User: A glutamate sits beside a histidine in a helix of bacterial peptide deformylase, at a site that also takes in strands and loops. How does this nanobody meet it?

Target: MAVRFIREDGDEILRKVSKKVDVIDERIKTLLDDMAETMYAANGVGLAAPQVGVLKRVVVIDVGDGLMELINPEIVEQEGEQIDIEGCLSIPGVAGEVKRPARVVVEALNREGEKITVEGKELLAVALCHEIDHLDGILFTDKVIRFIDEDEMERRRENKRRNKIRQNKG

Starting nanobody: QVQLVESGGGLVQPGGSLRLSCAASRSLSYFIEVGWYRQAPGKERESVASHIINKKPEYADSVKGRFTISRDNAKNTVYLQMNSLKPEDTAVYYCTTKYGYSPFLSWGQGTQVTVSS

Structure prediction before any mutation:
């Protein structure tokens, strides 16, 4: 189990389409372990194999309910919409509003090769869509409605604090 | 955007306890990180406690063993239990979150904690 190098924007591997896993062998199981450790070390809630230089259809996600390992994931249902701010471990310092389904259903294999079905809502729906997009060479920046930079968030925080002080004095 | 409203502050004697609450306007399931910052008069804002949703909580050295961050997803509320309070804990306390896949913190309005005889 080892932390792997996270590939960043500009690396062509992030734009390639990942290949389906045909055999779940010890290399795939080691990849899952390393991806999970890499995700946790980076304080992330999701990671896709292309982000660690491997073009296999493998993702890991943990939105607080324990580690989820998905091999050959496919979105088979999607419903509704939500808009939230996204960022990516492979694109540091960039954030933007992205529209995603409010609910998705994903079919995949677990590490034992068993079929699993996952229903995602709220953050999990965002995570599933975001990580599966990576497997097709799609970055969240392709889907951003409006970019939000760190300076804008800092200005919003300062204006909120200033307005609170003014209200308390007025 | 998310609204965070802190409560539970007040005046307390040294050695006392307070529990701060932070009500969120959205489900806590969206929050990849929750935390508490404080700012004493004339000082810079400092992190007190943070909890990344899939890791153990972390605390500033000055509060370890005395403060506990927790969350109640059913109530959409984040807590800071503050025990063995000291005069140097006097500050405005702010609830913070990172929600969605955002790398940025969102902040509450703050609640005053005063530890004095």
């Amino acid at each position: 189990m080892a932390v792997r190098f996270i590939r960043e924007d500009g690396d062509e591997i992030l734009r390639k389409v990942s290949k389906k896993v045909d055999v779940i062998d010890e290399r795939i199981k080691t990849l899952l372990d390393d991806m999970a450790e890499t995700m946790y070390a980076a304080n992330g809630v999701g990671l896709a194999a292309p982000q660690v230089g491997v073009l296999k259809r493998v993702v890991v996600i943990d939105v607080g309910d324990g580690l989820m390992e998905l091999i050959n994931p496919e979105i088979v249902e999607q419903e509704g919409e939500q808009i939230d701010i996204e960022g990516c471990l492979s694109i540091p310092g960039v954030a933007g509003e992205v529209k995603r389904p409010a609910r998705v259903v994903v079919e995949a294999l677990n590490r034992e090769g068993e079929k699993i079905t996952v229903e995602g809502k709220e953050l999990l729906a965002v995570a599933l869509c975001h990580e599966i997009d990576h497997l097709d060479g799609i970055l969240f920046t392709d889907k951003v409605i409006r970019f939000i930079d760190e300076d804008e968030m800092e200005r919003r925080r300062e204006n909120k604090r200033r307005n609170k002080i003014r209200q308390n004095k007025g | 955007q998310v609204q965070l409203v802190e409560s539970g502050g007040g005046l307390v004697q040294p050695g006392g306890s307070l529990r701060l609450s932070c009500a969120a306007s959205r489900s806590l399931s969206y929050f990849i990180e929750v935390g508490w910052y404080r700012q004493a008069p004339g000082k810079e804002r400092e992190s007190v406690a943070s909890h990344i949703i899939n890791k153990k909580p972390e605390y500033a050295d000055s509060v370890k063993g005395r403060f506990t961050i927790s969350r109640d997803n059913a109530k959409n509320t984040v807590y800071l239990q503050m025990n063995s309070l000291k005069p140097e804990d006097t500050a405005v306390y702010y609830c913070t979150t990172k929600y969605g896949y955002s790398p940025f913190l969102s902040w509450g309005q703050g609640t005053q904690v005063t530890v004095s005889s």

Reply: Every structure and outcome here is a computed prediction, with no laboratory measurement behind it. Numbering runs sequentially along each chain, following no antibody scheme.

That glutamate, target E131, hydrogen-bonds to Y101 in the binder's CDR3. The tyrosine lies against target V45, E86, L123, V126, A127 and H130, and its backbone pairs with target I85 and G87. CDR1 meets target Q82, D84 and E122, while CDR2 reaches target Y40, N43 and D62.

User: What do S29→Y in CDR1 and F104→N in CDR3 do?

Reply: They are expected to reduce affinity, so the starting design remains the current lead. Y29 rests against target E122 without serine's hydrogen bond. N104 loses the phenyl ring's contacts, including target A95, I148 and M153, and the binder shifts. Either loss could be responsible.

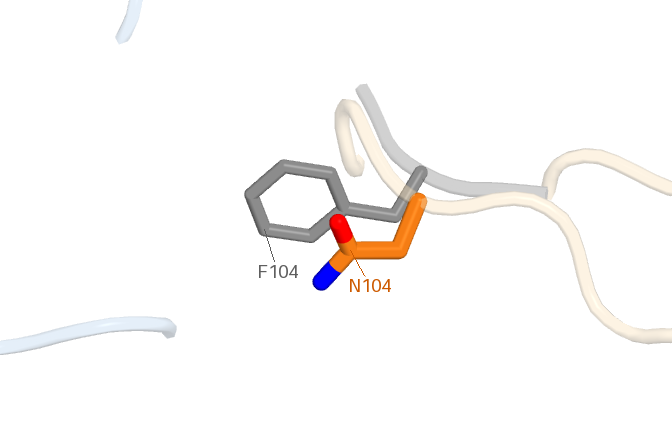
F104→N, with the old side chain gray and the new orange; target residues, blue in other close-ups, are too distant to appear. In every panel, a dashed line is a polar contact in that particular model; a bond that most other predictions lack is treated as absent in the text.

User: What about S27→R in CDR1 with S102→W in CDR3?

Reply: Reduced affinity is expected, and neither is kept. Position 27 only grazes target E122 either way. W102 reaches target A95 and I148 but gives up a backbone hydrogen bond with I85. The binder moves, and CDR1 loses hydrogen bonds to target E122 and Q82.

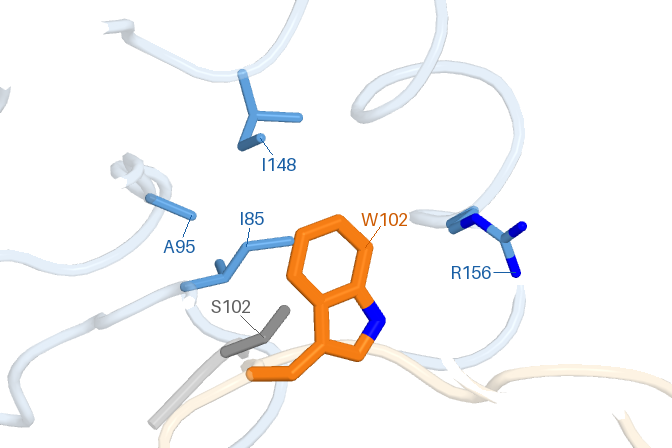
S102→W beside target I85, A95, I148 and R156.

User: And I53→V in CDR2 with S102→A?

Reply: This variant is expected to enhance affinity and becomes the current lead. V53 still lies against target V63 and G64, while A102 touches target I85 without serine's backbone hydrogen bond. These contacts do not explain the gain.

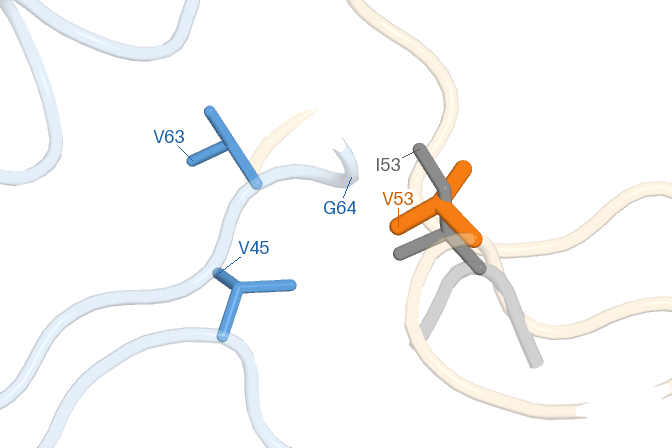
I53→V near target V45, V63 and G64.

User: How does S29→N fare on that background?

Reply: It is expected to reduce affinity and is dropped. Serine's hydrogen bond to target E122 disappears, and asparagine merely brushes target V63, G64 and D65. In the altered pose, binder Y99 also loses its hydrogen bond and packing with target D84.

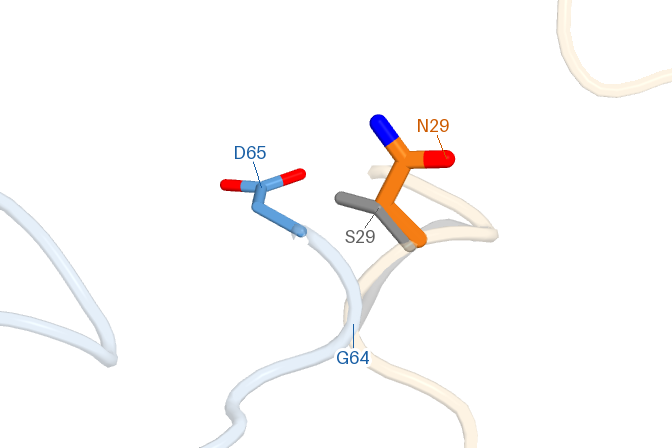
S29→N with target G64 and D65.

User: What follows from Y30→P in CDR1 and A102→L?

Reply: A large reduction in affinity is expected, so the current lead stands. P30 touches target D84 and I85 but lacks tyrosine's contacts with Q82 and E122. L102 leaves target I85 for G93, V94 and A95, and binder R26 loses its salt bridge to target D84. Proline's constrained backbone or leucine's bulk may drive the repositioning.

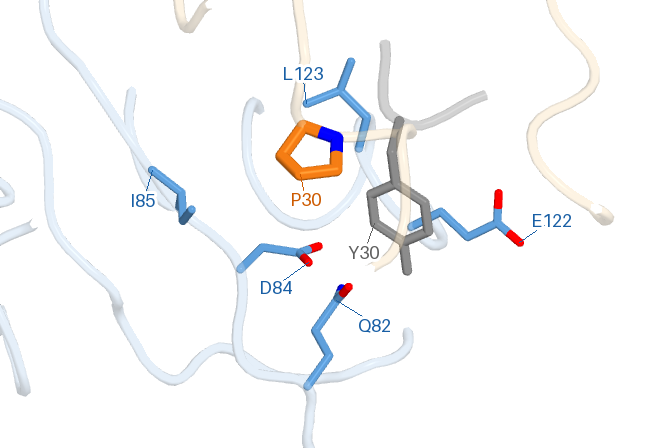
Y30→P among target Q82, D84, I85, E122 and L123.

User: Suppose two tyrosines become histidine, Y30→H and Y101→H?

Reply: That is expected to reduce affinity, and both tyrosines stay. H30 hydrogen-bonds to target D84 instead of Q82. As the binder shifts, H101 settles against target G44, C88 and L89, abandoning the helix and its E131 hydrogen bond. Histidine is shorter and more polar, so it may be unable to fill tyrosine's role.

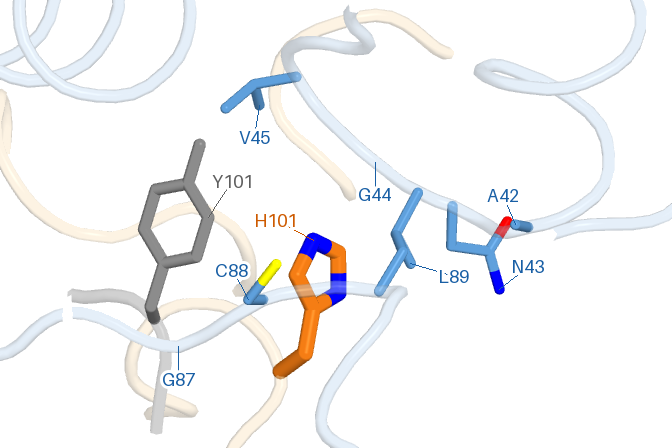
Y101→H near target G44, V45, C88 and L89.

User: Does I52→L in CDR2 change anything?

Reply: Affinity is expected to stay about the same, and I52 is retained. Both isomers rest on target N43, suggesting that this contact tolerates either branching pattern.

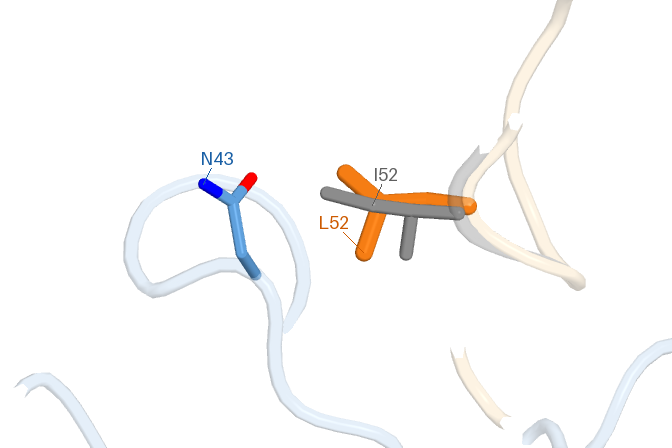
I52→L beside target N43.

User: What about G100→Q and P103→R in CDR3?

Reply: Together they are expected to reduce affinity greatly and are discarded. Where glycine made little contact, Q100 meets target V45, while R103 exchanges target A95 for G93 and E150. Binder Y101 is displaced, forming new hydrogen bonds but losing its backbone pairing with target I85. Glycine and proline may set the loop shape that positions it.

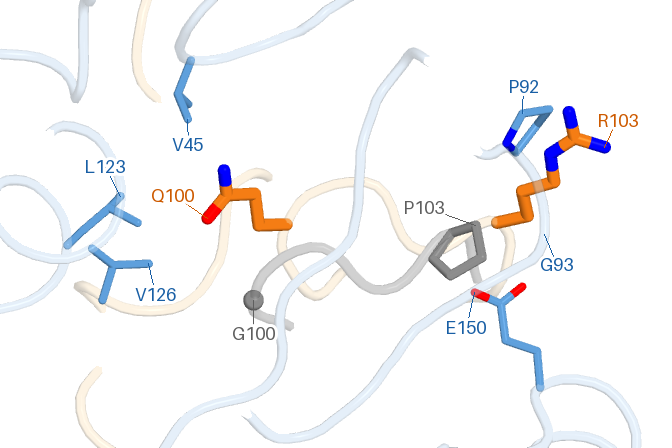
G100→Q and P103→R with target V45, G93, L123 and E150.

User: And F104→S alone?

Reply: Expected affinity is reduced, so F104 stays. The ring lies against target I85, A95 and I148, whereas serine finds no lasting contact, probably being too small and polar for this hydrophobic patch. Binder Y99 also lets go of target D84.

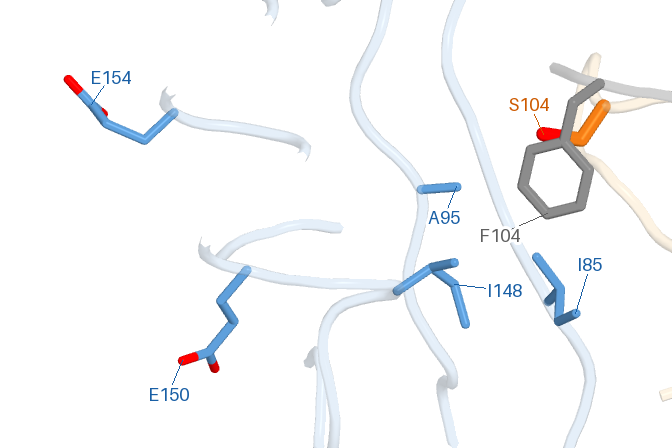
F104→S with target I85, A95 and I148.

User: How do Y30→N and A102→W compare with the current lead?

Reply: They are expected to reduce affinity and are not adopted. N30 keeps target D84 but loses Q82 and E122, and W102 moves from target I85 to P92. The shifted binder also loses the R26 salt bridge. Every variant with a bulky residue at 102 has moved the pose, hinting at limited room, though each carries a second mutation.

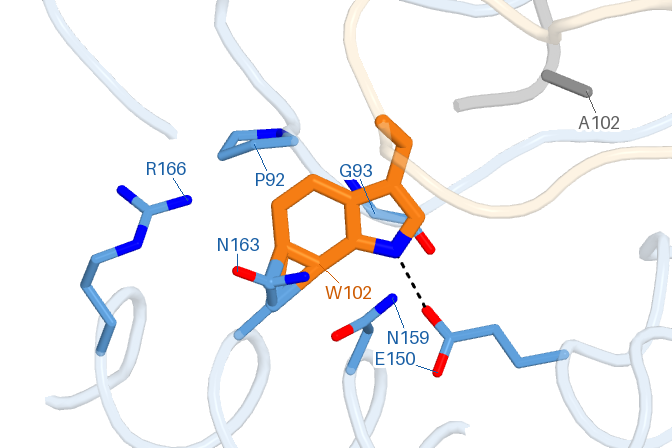
A102→W near target P92, G93 and E150.

User: What happens with R26→Y in CDR1 and P103→Y?

Reply: The expectation is reduced affinity, leaving the current lead unchanged. Y26 trades the salt bridge with target D84 for a hydrogen bond to the I83 backbone. Y103 loses target A95 without finding a stable partner, and binder Y101 slips off target L123 and V126.

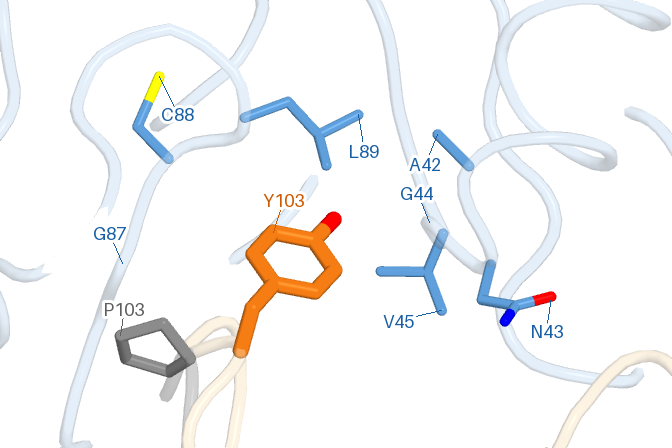
P103→Y with target N43, G44, V45, C88 and L89.

User: And G100→H with L105→Y, both in CDR3?

Reply: This pair is expected to reduce affinity and is set aside. Both positions gain contact: H100 meets target E86, L123 and the G87 backbone, and Y105's backbone hydrogen-bonds to target R157. However, binder Y101 shifts, losing its packing on target V45 and its pairing with I85. The added contacts apparently fail to make up for the rearrangement.

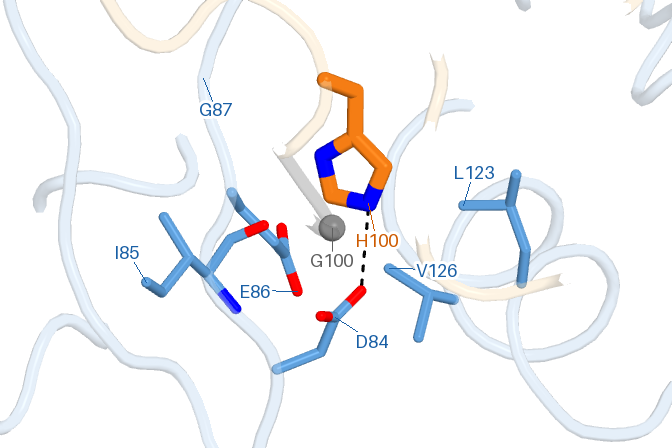
G100→H among target I85, E86, G87 and L123.

User: What does adding a hydroxyl, F104→Y, do?

Reply: It is expected to reduce affinity, so phenylalanine remains. The ring leaves target I85, A95 and I148 for M153 and R156, hydrogen-bonding to the arginine. That polar contact seems to be worth less than covering the hydrophobic patch.

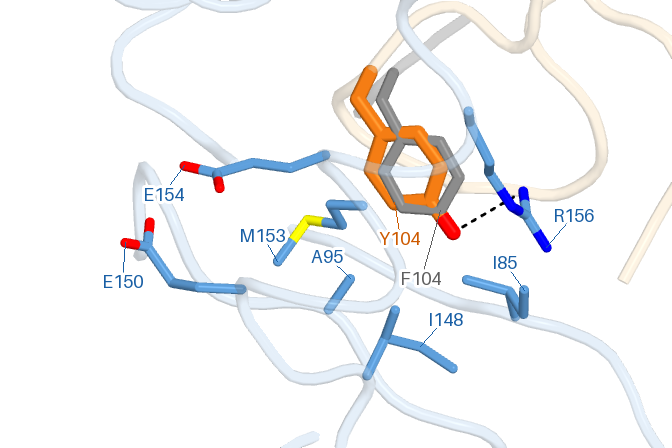
F104→Y with target I85, A95, I148, M153 and R156.

User: How about I32→L in CDR1 with P103→T?

Reply: Sharply reduced affinity is expected, and neither carries forward. L32 touches target V45 as isoleucine does, but T103 loses target A95. The binder moves, separating its K55 from target Y40 and its Y99 from target D84. Losing proline's rigidity is a plausible cause, though no variant isolates it.

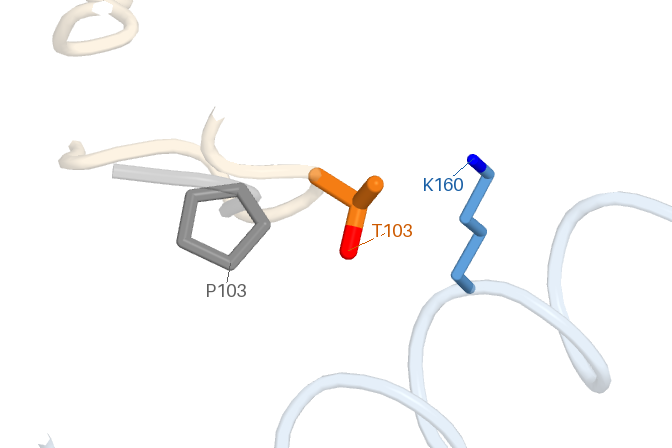
P103→T near target K160.

User: What if S29→N comes with I32→S?

Reply: The combination is expected to enhance affinity and becomes the current lead. N29 both hydrogen-bonds to target E122 and lies against it, and binder S27 gains a hydrogen bond there too. S32 has only a glancing contact with target V45, and binder Y30 loses its bond to target Q82. Since S29→N alone fares worse, the smaller residue at 32 may let CDR1 settle where asparagine is useful.

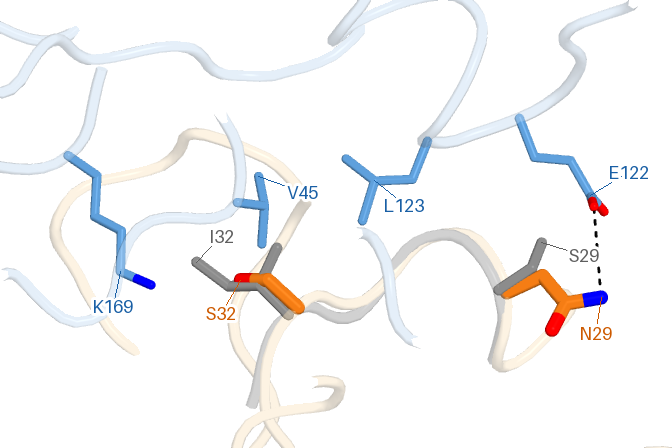
S29→N and I32→S with target V45, E122 and L123.

User: What do Y99→R and F104→W do in CDR3?

Reply: They are expected to reduce affinity, so the current lead holds. R99 turns simple contact with target D84 into a salt bridge and touches I85. W104 keeps target I85, I148 and M153 while adding A95 and R156. These apparently favorable contacts leave the decline unexplained.

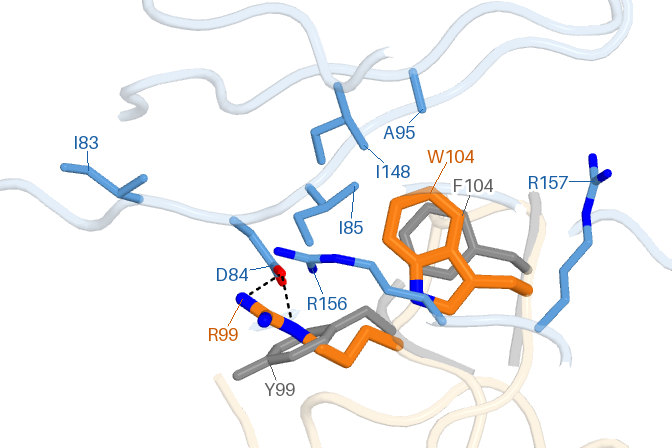
Y99→R and F104→W with target D84, I85, A95, I148 and R156.

User: And V53→Y in CDR2?

Reply: Enhanced affinity is expected, making this variant the current lead. Valine sits against target V63 and G64, whereas tyrosine only skims them, so the contacts offer no clear reason.

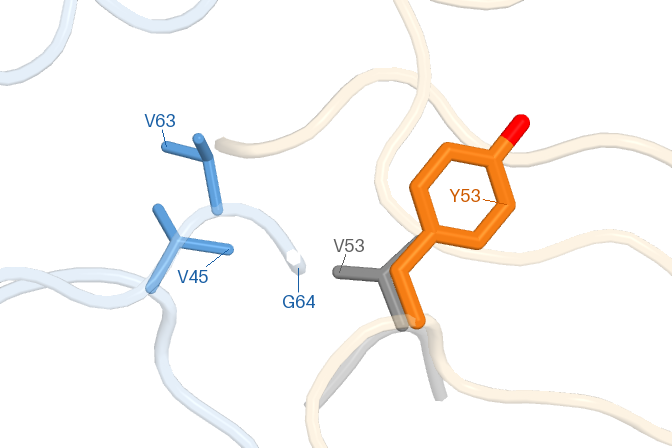
V53→Y near target V45, V63 and G64.

User: Which design comes out best overall?

Reply: That variant does, and it is expected to enhance affinity greatly over the start. It carries S29→N, I32→S, I53→Y and S102→A.

Final nanobody: QVQLVESGGGLVQPGGSLRLSCAASRSLNYFSEVGWYRQAPGKERESVASHIYNKKPEYADSVKGRFTISRDNAKNTVYLQMNSLKPEDTAVYYCTTKYGYAPFLSWGQGTQVTVSS

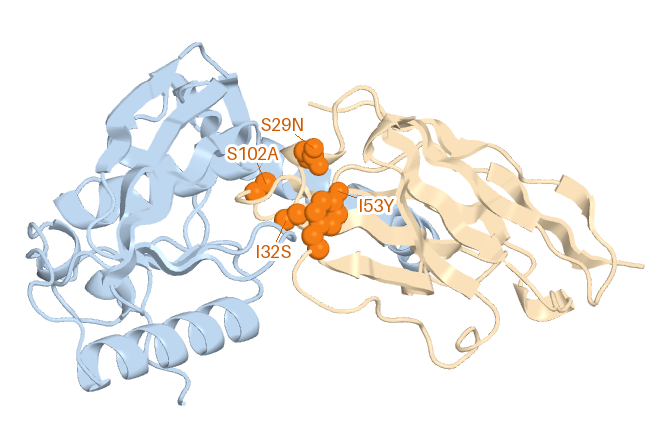
The final complex, with the target pale blue, the binder pale orange and the side chains that differ from the start as orange spheres.

User: What does this target want from a binder?

Reply: The predictions favor a tyrosine at binder 101, with its ring against the target helix and a hydrogen bond to E131, and a phenylalanine at 104 covering target I85 and I148. Around them, they favor glycine at 100, a small residue at 102 and proline at 103, although that evidence comes from paired mutations.

In CDR1, the favored design answers the target's acidic residues: binder R26 pairs with target D84, while binder S27, N29 and Y30 gather around target E122, with N29 helpful only alongside the small S32. In CDR2, position 52 accepts isoleucine or leucine, and tyrosine is preferred to valine at 53. Binder N54 and K55, never varied, supply hydrogen bonds around target Y40, N43 and D62.

The predictions argue against polar groups at 104, added bulk on either side of Y101, and new contacts that come at the cost of displacing that tyrosine.